# Side-chain swaps in a minibinder against the ribonuclease P protein

The target was the ribonuclease P protein component from *Moraxella atlantae*.

Target sequence: MQLSHRRFTKAQRLLTAQDFKQVFDHTAFKVHTTHLLFFVRVRHDQNAPNRLGLAIAKKKIKRAHERNRLKRLLREYFRQYQAQLPCAVEMAVIAKQDVSSCDNANLLAQIAQAFEQITRKSLKMQRSNV

Starting minibinder sequence: HISPKEDQEAMNIIFVVQLEEIAERVEDEEVREVIERLIKAIENGDLHPESELLYLHNFFEAMKGKGGEEAEKMRLMMLFIAKEVYEQQLARQ

Folding the sequences together gives this model.
Amino acid sequence: MQLSHRRFTKAQRLLTAQDFKQVFDHTAFKVHTTHLLFFVRVRHDQNAPNRLGLAIAKKKIKRAHERNRLKRLLREYFRQYQAQLPCAVEMAVIAKQDVSSCDNANLLAQIAQAFEQITRKSLKMQRSNV
Amino acid sequence: HISPKEDQEAMNIIFVVQLEEIAERVEDEEVREVIERLIKAIENGDLHPESELLYLHNFFEAMKGKGGEEAEKMRLMMLFIAKEVYEQQLARQ
């Protein structure tokens, strides 16, 4: 496996409540999986970095190690695959329910399916703008 | 044409998460208790706009100038959240 320069920098993160509000106010589409909800904003500036923000409330997932596991899977997948997205986007990801009964393979499959849908919906929007 | 109810619930989850992260970093126990009250009010829908917003506003304004750059960022974010939650409740009346 070759080394990848896929980094997850501060510029690639939604950090503040204001950052998240901008995504919600300008959501182009949503993607649902069993455990996750993605709000996706398509950025006007195609040179802007893709950004990821995570909202995993203690009320939804009480155990810290489970919240951290989900965060790690989302961040790692984003690091590896965000560059393949056809548009510059911001995604706010909400945990809908506890993931303690859901293993890493299942969570990764949900995340991959969500990225596939984000790709497909983003391409549809690009073609509609021609 | 976005569903406002789903967006509102998502925003409240974000606010709670942001407040939870601040509460973990805050050293002052009185500030932490205020944050925990706001979290519970958001989660339960029990925020009383006039009394709660006035209390939160005065409390967070009193924090002004008492810390470094990170403390000021946290203070401003808590004020932003309190105002947004208050505006949500006004829109429902």
């Amino acid at each position: 496996m070759q080394l990848s320069h896929r980094r997850f920098t501060k510029a690639q993160r939604l950090l503040t409540a204001q950052d998240f509000k901008q995504v919600f106010d300008h959501t182009a589409f949503k993607v649902h999986t069993t455990h996750l909800l993605f709000f996706v904003r398509v950025r006007h500036d195609q040179n802007a970095p893709n950004r990821l923000g995570l909202a995993i409330a203690k009320k939804k997932i009480k155990r810290a190690h489970e919240r951290n596991r989900l965060k790690r899977l989302l961040r790692e997948y984003f690091r590896q695959y965000q560059a393949q997205l056809p548009c510059a986007v911001e995604m706010a990801v909400i945990a809908k329910q506890d993931v303690s009964s859901c293993d890493n393979a299942n969570l990764l499959a949900q995340i991959a399916q969500a990225f596939e849908q984000i790709t497909r919906k983003s391409l549809k929007m690009q073609r509609s703008n021609v | 044409h976005i569903s406002p109810k789903e967006d509102q619930e998502a925003m409240n989850i974000i606010f709670v998460v942001q407040l939870e992260e601040i509460a973990e970093r805050v050293e002052d126990e009185e500030v932490r208790e205020v944050i925990e009250r706001l979290i519970k009010a958001i989660e339960n829908g029990d925020l009383h706009p006039e009394s709660e917003l006035l209390y939160l506003h005065n409390f967070f304004e009193a924090m002004k100038g008492k810390g470094g750059e990170e403390a000021e960022k946290m203070r401003l974010m808590m004020l932003f959240i309190a105002k947004e939650v208050y505006e949500q409740q006004l829109a429902r009346q």

All structures and binding effects were computed rather than measured.

## Step 1: Met11Tyr + Ile13Val + Phe80Gly

Met11Tyr + Ile13Val + Phe80Gly made for a worse predicted binder than the starting design, which remained the current lead. On binder helix 1, Tyr11 added a hydrogen bond to target Asp25, but the shorter Val13 lost target Ile94. On helix 4, Gly80 gave up the ring's packing against target Ala17, Gln18 and Lys21. Lost packing probably outweighed the new bond, although no swap was isolated.

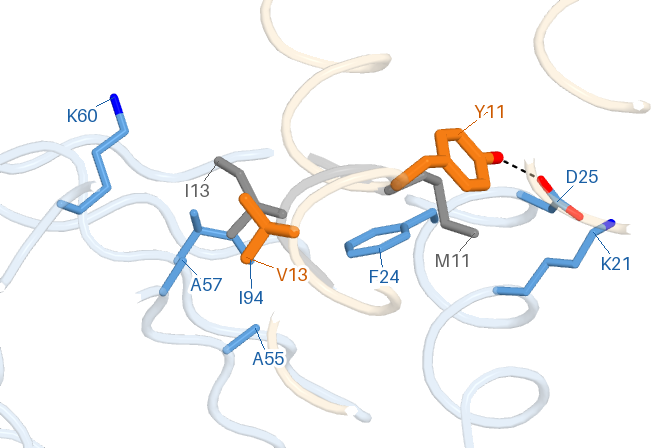
Met11Tyr and Ile13Val near target Phe24, Asp25, Ala55 and Ile94, with old side chains gray, new ones orange and target residues blue. Only one of the repeated predictions is pictured each time, with dashes for its possible hydrogen bonds; the text goes by what most predictions agree on, which may be fewer bonds.

## Step 2: Met11Ile

The Met11Ile variant brought no predicted gain or loss and was not kept. Binder Met11 had rested against target Lys21 and Phe24, whereas the branched isoleucine reached only Phe24. The contact with Lys21 therefore appeared dispensable.

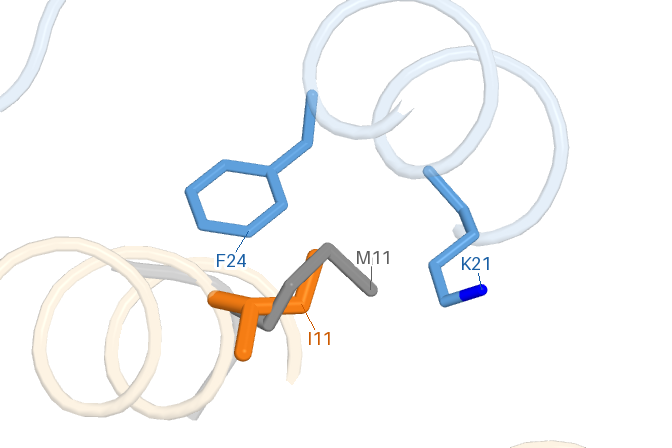
Met11Ile beside target Lys21 and Phe24.

## Step 3: Glu6His + Phe15Leu + Glu24Ser

The binder carrying Glu6His + Phe15Leu + Glu24Ser roughly matched the current lead in modelled binding and was set aside. On helix 1, His6 replaced a salt bridge to target Lys30 with a hydrogen bond and packing, which may have partly compensated. Leu15 lost target Ala17, and Ser24 lost the salt bridge to target Lys58, suggesting that neither contact was essential.

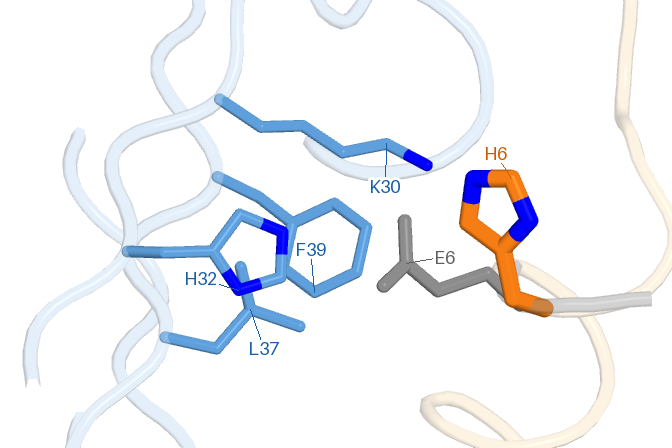
Glu6His with target Lys30, His32, Leu37 and Phe39.

## Step 4: Val16Phe

The Val16Phe mutant looked like a setback in the predictions and was dropped. Binder Val16, on helix 1, had only grazed target Ala57, while the larger ring lay against target Lys59. This added contact did not explain the decline.

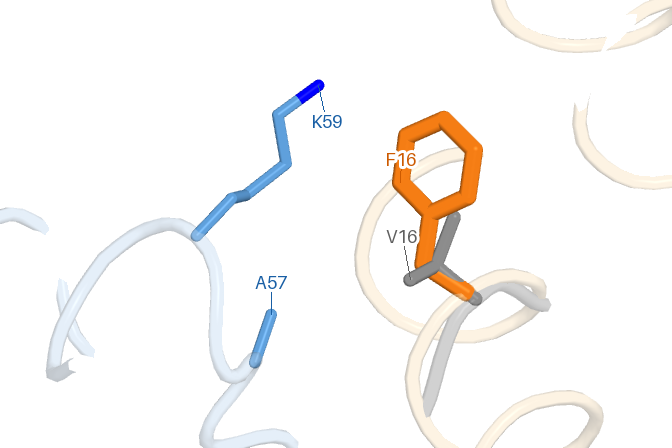
Val16Phe near target Ala57 and Lys59.

## Step 5: Glu6Tyr + Phe15Asp + Glu43Arg

Glu6Tyr + Phe15Asp + Glu43Arg gave a far worse predicted binder and was discarded. The variant could not be placed reliably on the target, so its contacts were unknown. Previously, binder Glu6 had paired with target Lys30, Phe15 had touched target Ala17, and Glu43 on helix 2 had leaned on target Lys59. Removing acids near lysines and charging a nonpolar contact could both have contributed.

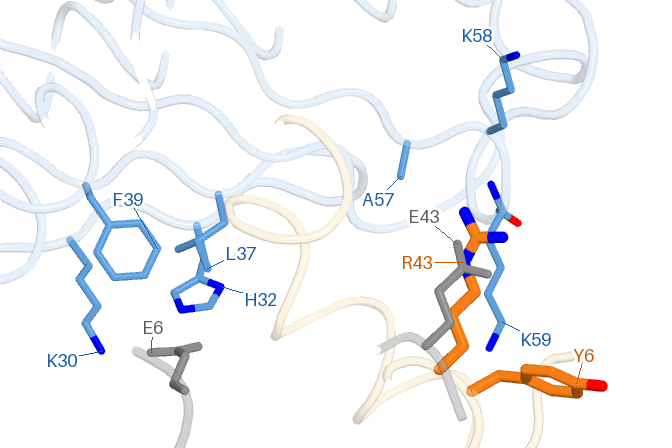
Glu6Tyr and Glu43Arg, overlaid on the earlier design's pose, with target Lys30, His32, Lys58 and Lys59.

## Step 6: Glu20Lys + Glu43Ile + Phe80Ile

The Glu20Lys + Glu43Ile + Phe80Ile variant was dropped, with far weaker predicted binding. No dependable bound arrangement emerged. In the current lead, Glu20 on helix 1 hydrogen-bonded to the backbone of target Lys58, and Glu43 met target Lys59. A more positive binder surface plausibly suited this basic loop poorly, although losing the ring at position 80 may also have mattered.

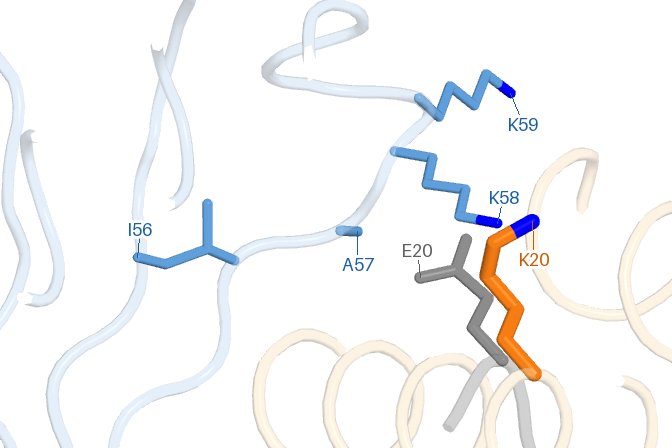
Glu20Lys, superimposed on the earlier design's pose, with target Ala57, Lys58 and Lys59.

## Step 7: Ile13Lys

The binder carrying Ile13Lys fell far short of the current lead in computed binding and was rejected. Binder Ile13 had nestled against target Ala55 and Ile94. Lysine gave up this hydrophobic fit and brought a positive charge near target Lys60, a likely double penalty. Binder Glu6 also lost its contacts with target Lys30, His32 and Leu37.

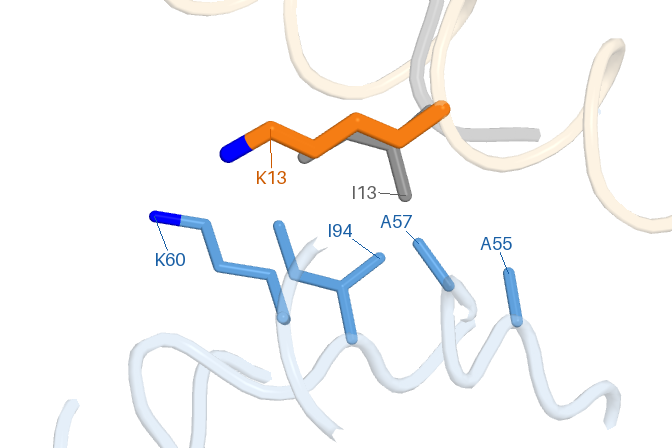
Ile13Lys with target Ala55, Lys60 and Ile94.

## Step 8: Glu6Asp + Met11Asp + Phe80Ser

The Glu6Asp + Met11Asp + Phe80Ser mutant looked like a large predicted loss and was not retained. Its placement was too uncertain to assign contacts. The swaps shortened the acid that had reached target Lys30, put a charge where methionine had met target Phe24, and removed the ring beside target Ala17. Any of these could have been responsible.

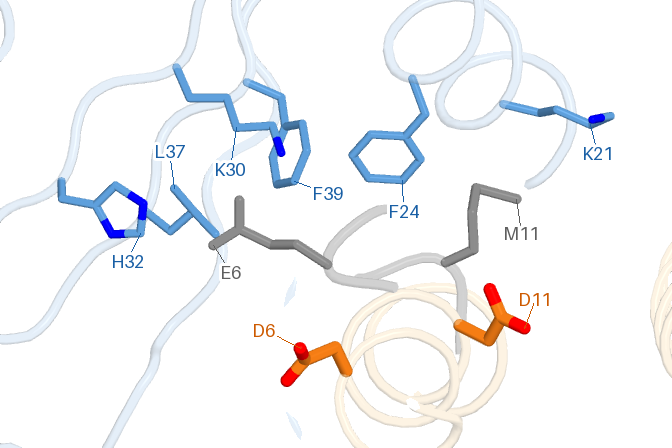
Glu6Asp and Met11Asp, overlaid on the earlier design's pose, with target Lys21, Phe24 and Lys30.

## Step 9: Asp7Leu

Asp7Leu made for a far better predicted binder, which became the current lead. On helix 1, Asp7 had formed a salt bridge with target Lys30, whereas Leu7 settled against target Phe24. Binder Ile2 also reached that ring, and binder His1 gained a backbone hydrogen bond with target Thr27. Binder Glu6 lost target His32 and Leu37 but still paired with Lys30. Covering the aromatic surface was apparently worth more than a second acid at the same lysine.

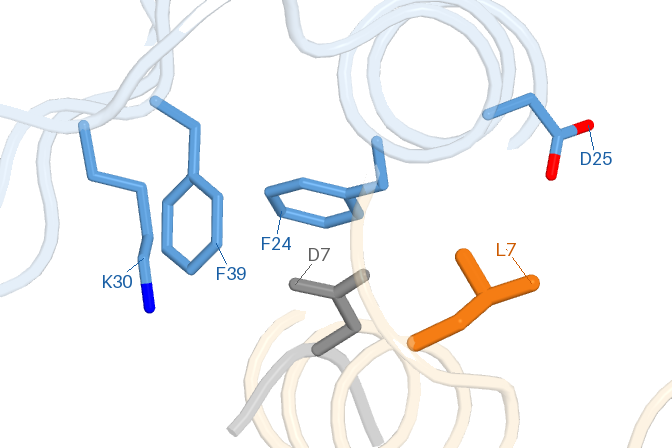
Asp7Leu with target Phe24, Asp25, Lys30 and Phe39.

## Step 10: Leu7Val + Ile14Phe + Phe15Tyr

The Leu7Val + Ile14Phe + Phe15Tyr variant showed no clear change in predicted binding and was not adopted. On helix 1, Val7 retained target Phe24 and added Asp25. Phe14 kept target Ala17 and Phe20 but exchanged Phe24 for Thr16, while Tyr15 only brushed Ala17. This face seemed to tolerate different shapes of largely nonpolar side chain, though opposing effects may have cancelled.

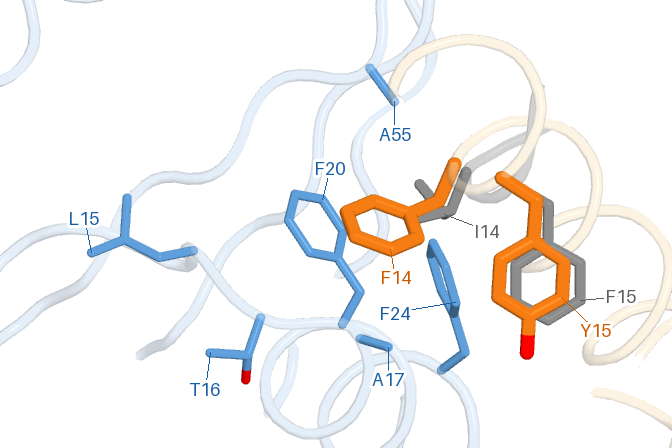
Ile14Phe and Phe15Tyr with target Thr16, Ala17, Phe20 and Phe24.

## Step 11: Glu6Arg

The binder carrying Glu6Arg greatly underperformed the current lead in modelled binding and was discarded. Binder Glu6 had formed a salt bridge with target Lys30, but arginine found no lasting partner, and binder Glu43 lost target Lys59. Since histidine had been tolerated in step 3, positive charge near the lysine was a likelier cause than the missing bridge alone.

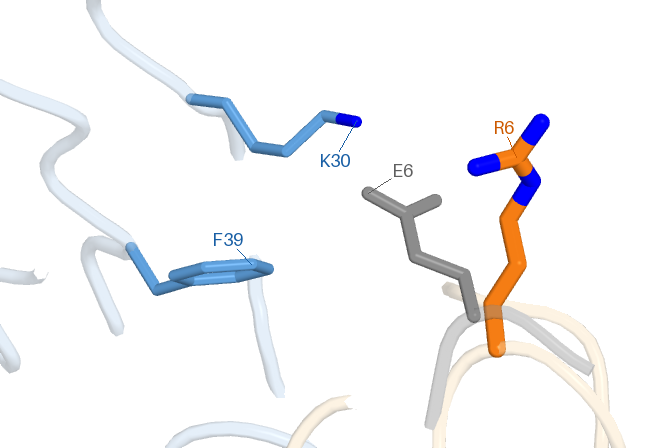
Glu6Arg near target Lys30 and Phe39.

## Step 12: Ala10Arg

The Ala10Arg mutant appeared weaker in the predictions and was not kept. On helix 1, Arg10 preserved alanine's contact with target Phe24 and added Phe39. However, binder Ile2, Glu6 and Glu43 lost packing against target Thr27, Lys30 and Lys59, respectively. The long, charged side chain may have disturbed a close fit over the aromatic patch.

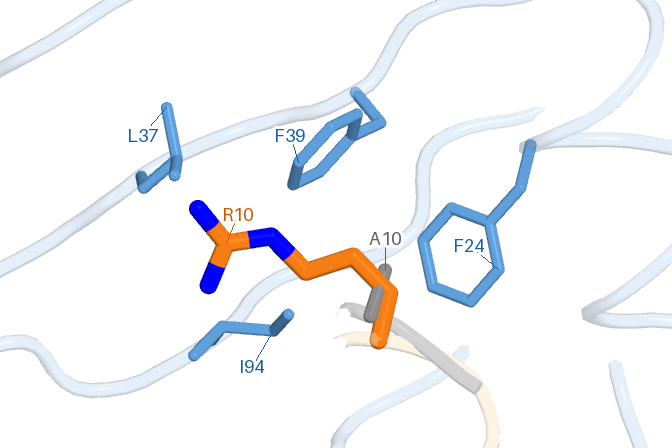
Ala10Arg with target Phe24, Leu37, Phe39 and Ile94.

## Step 13: Glu6Arg + Phe15Leu + Glu43Asn

Glu6Arg + Phe15Leu + Glu43Asn produced a far worse predicted binder, leaving the current lead in place. Arg6 put a like charge beside target Lys30, where glutamate had formed a salt bridge. Leu15 and Asn43 scarcely reached their former target partners, Ala17 and Lys59. Given step 11, the charge reversal alone could have accounted for the loss.

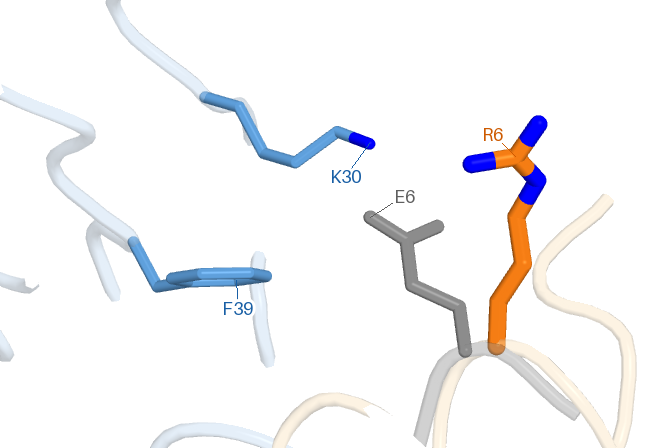
Glu6Arg in this variant, with target Lys30 and Phe39.

## Step 14: Glu6Lys + Phe15Tyr + Phe80Leu

The Glu6Lys + Phe15Tyr + Phe80Leu variant was dropped, with weaker computed binding. Tyr15 maintained contact with target Ala17, but Lys6 lost the salt bridge to target Lys30, and Leu80 no longer engaged target Ala17 or Gln18. The result again fitted a penalty for positive charge at position 6, although the effects could not be separated.

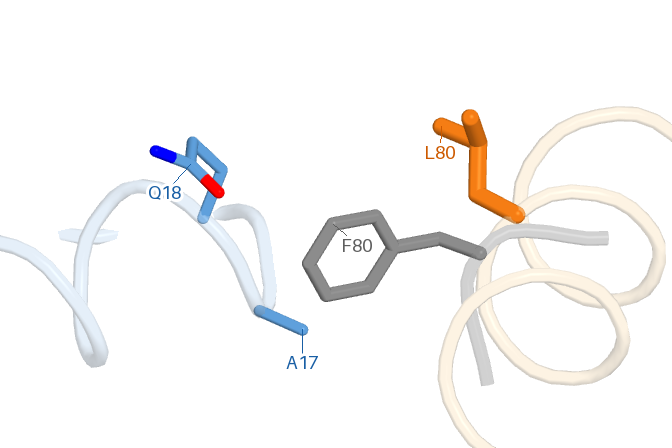
Phe80Leu beside target Ala17 and Gln18.

## Step 15: Ile2Val + Ile14Val + Met77Asn

The binder carrying Ile2Val + Ile14Val + Met77Asn outperformed the current lead in predicted binding and replaced it. Val2, in the N-terminal loop, kept target Thr27 and Phe39 but lost Phe24, while Val14 preserved contacts with target Ala17, Phe20 and Phe24. On helix 4, Met77 had lacked a persistent partner in the outgoing lead, whereas Asn77 touched target Thr16 and hydrogen-bonded to the backbone of Ala17.

Binder Glu70 also gained a salt bridge to target Lys10, although binder His1 lost its backbone bond. The new polar contacts offered a plausible explanation, but no single swap could be credited.

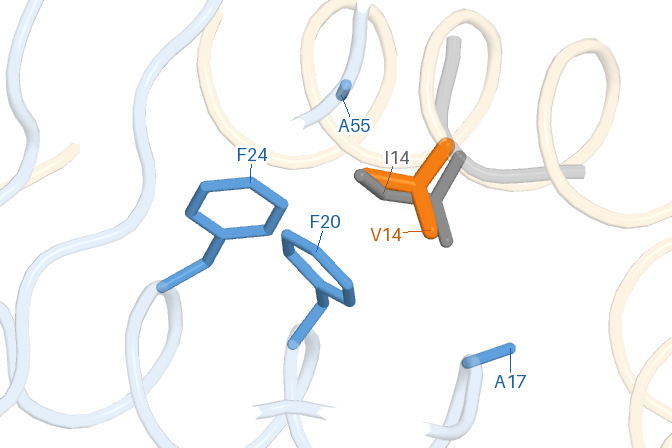
Ile14Val with target Ala17, Phe20, Phe24 and Ala55.

## Step 16: Ile81Ala

The Ile81Ala mutant looked like a large setback in modelled binding and was rejected. On helix 4, both side chains touched target Ala17. With alanine, however, binder Ala10, Gln18 and Glu70 lost target Phe39, Thr16 and Lys10, respectively, while binder Glu84 gained a salt bridge to target Lys21. Isoleucine's bulk may have helped position the binder's helices, since the local contact alone did not explain the loss.

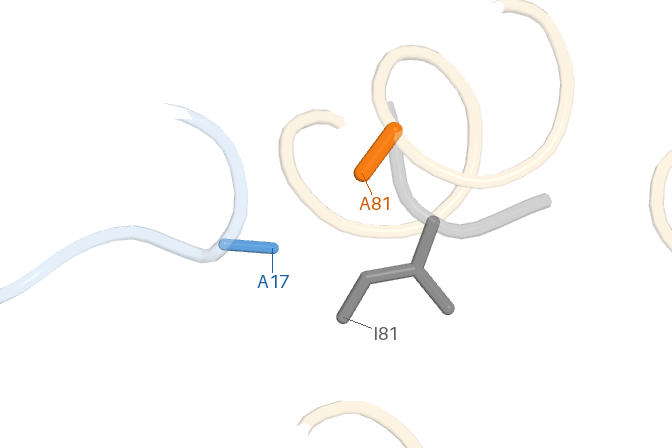
Ile81Ala beside target Ala17.

## Ile2Val + Asp7Leu + Ile14Val + Met77Asn

The best design combined the swaps from steps 9 and 15. It had a confidently modelled interface and was predicted to bind far better than the starting design.

Final sequence: HVSPKELQEAMNIVFVVQLEEIAERVEDEEVREVIERLIKAIENGDLHPESELLYLHNFFEAMKGKGGEEAEKMRLNMLFIAKEVYEQQLARQ

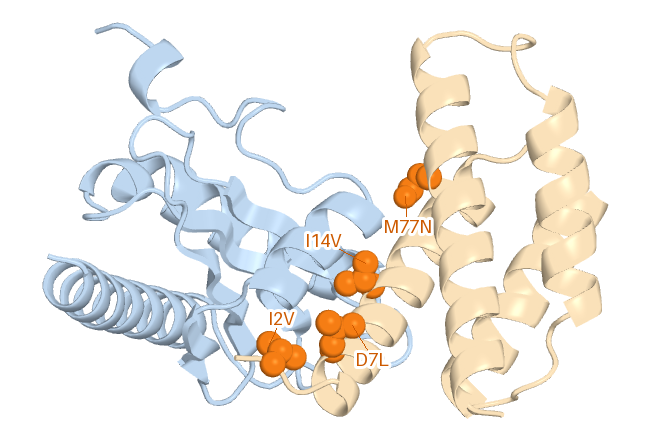
The whole final complex, with the target pale blue, the binder pale orange and side chains that differ from the start as orange spheres.

The predictions favored a nonpolar face on binder helix 1 against target Phe20, Phe24, Phe39 and Ile94. Position 7 did much better with leucine than aspartate, position 10 preferred alanine to arginine, and position 13 strongly preferred isoleucine to lysine. Positions 11, 14 and 15 accepted more than one hydrophobic shape. On helix 4, bulky Ile81 was favored beside target Ala17. Hydrogen-bonding Asn77 and aromatic Phe80 also appeared suitable there, though both were changed only in combination.

Around this core, the predictions favored acids facing the target's lysines, most clearly binder Glu6 at target Lys30 and, less certainly, binder Glu20 and Glu43 at target Lys58 and Lys59. They argued against positive charge at binder positions 6, 10 and 13, a large ring at position 16, and trimming Ile81 to alanine.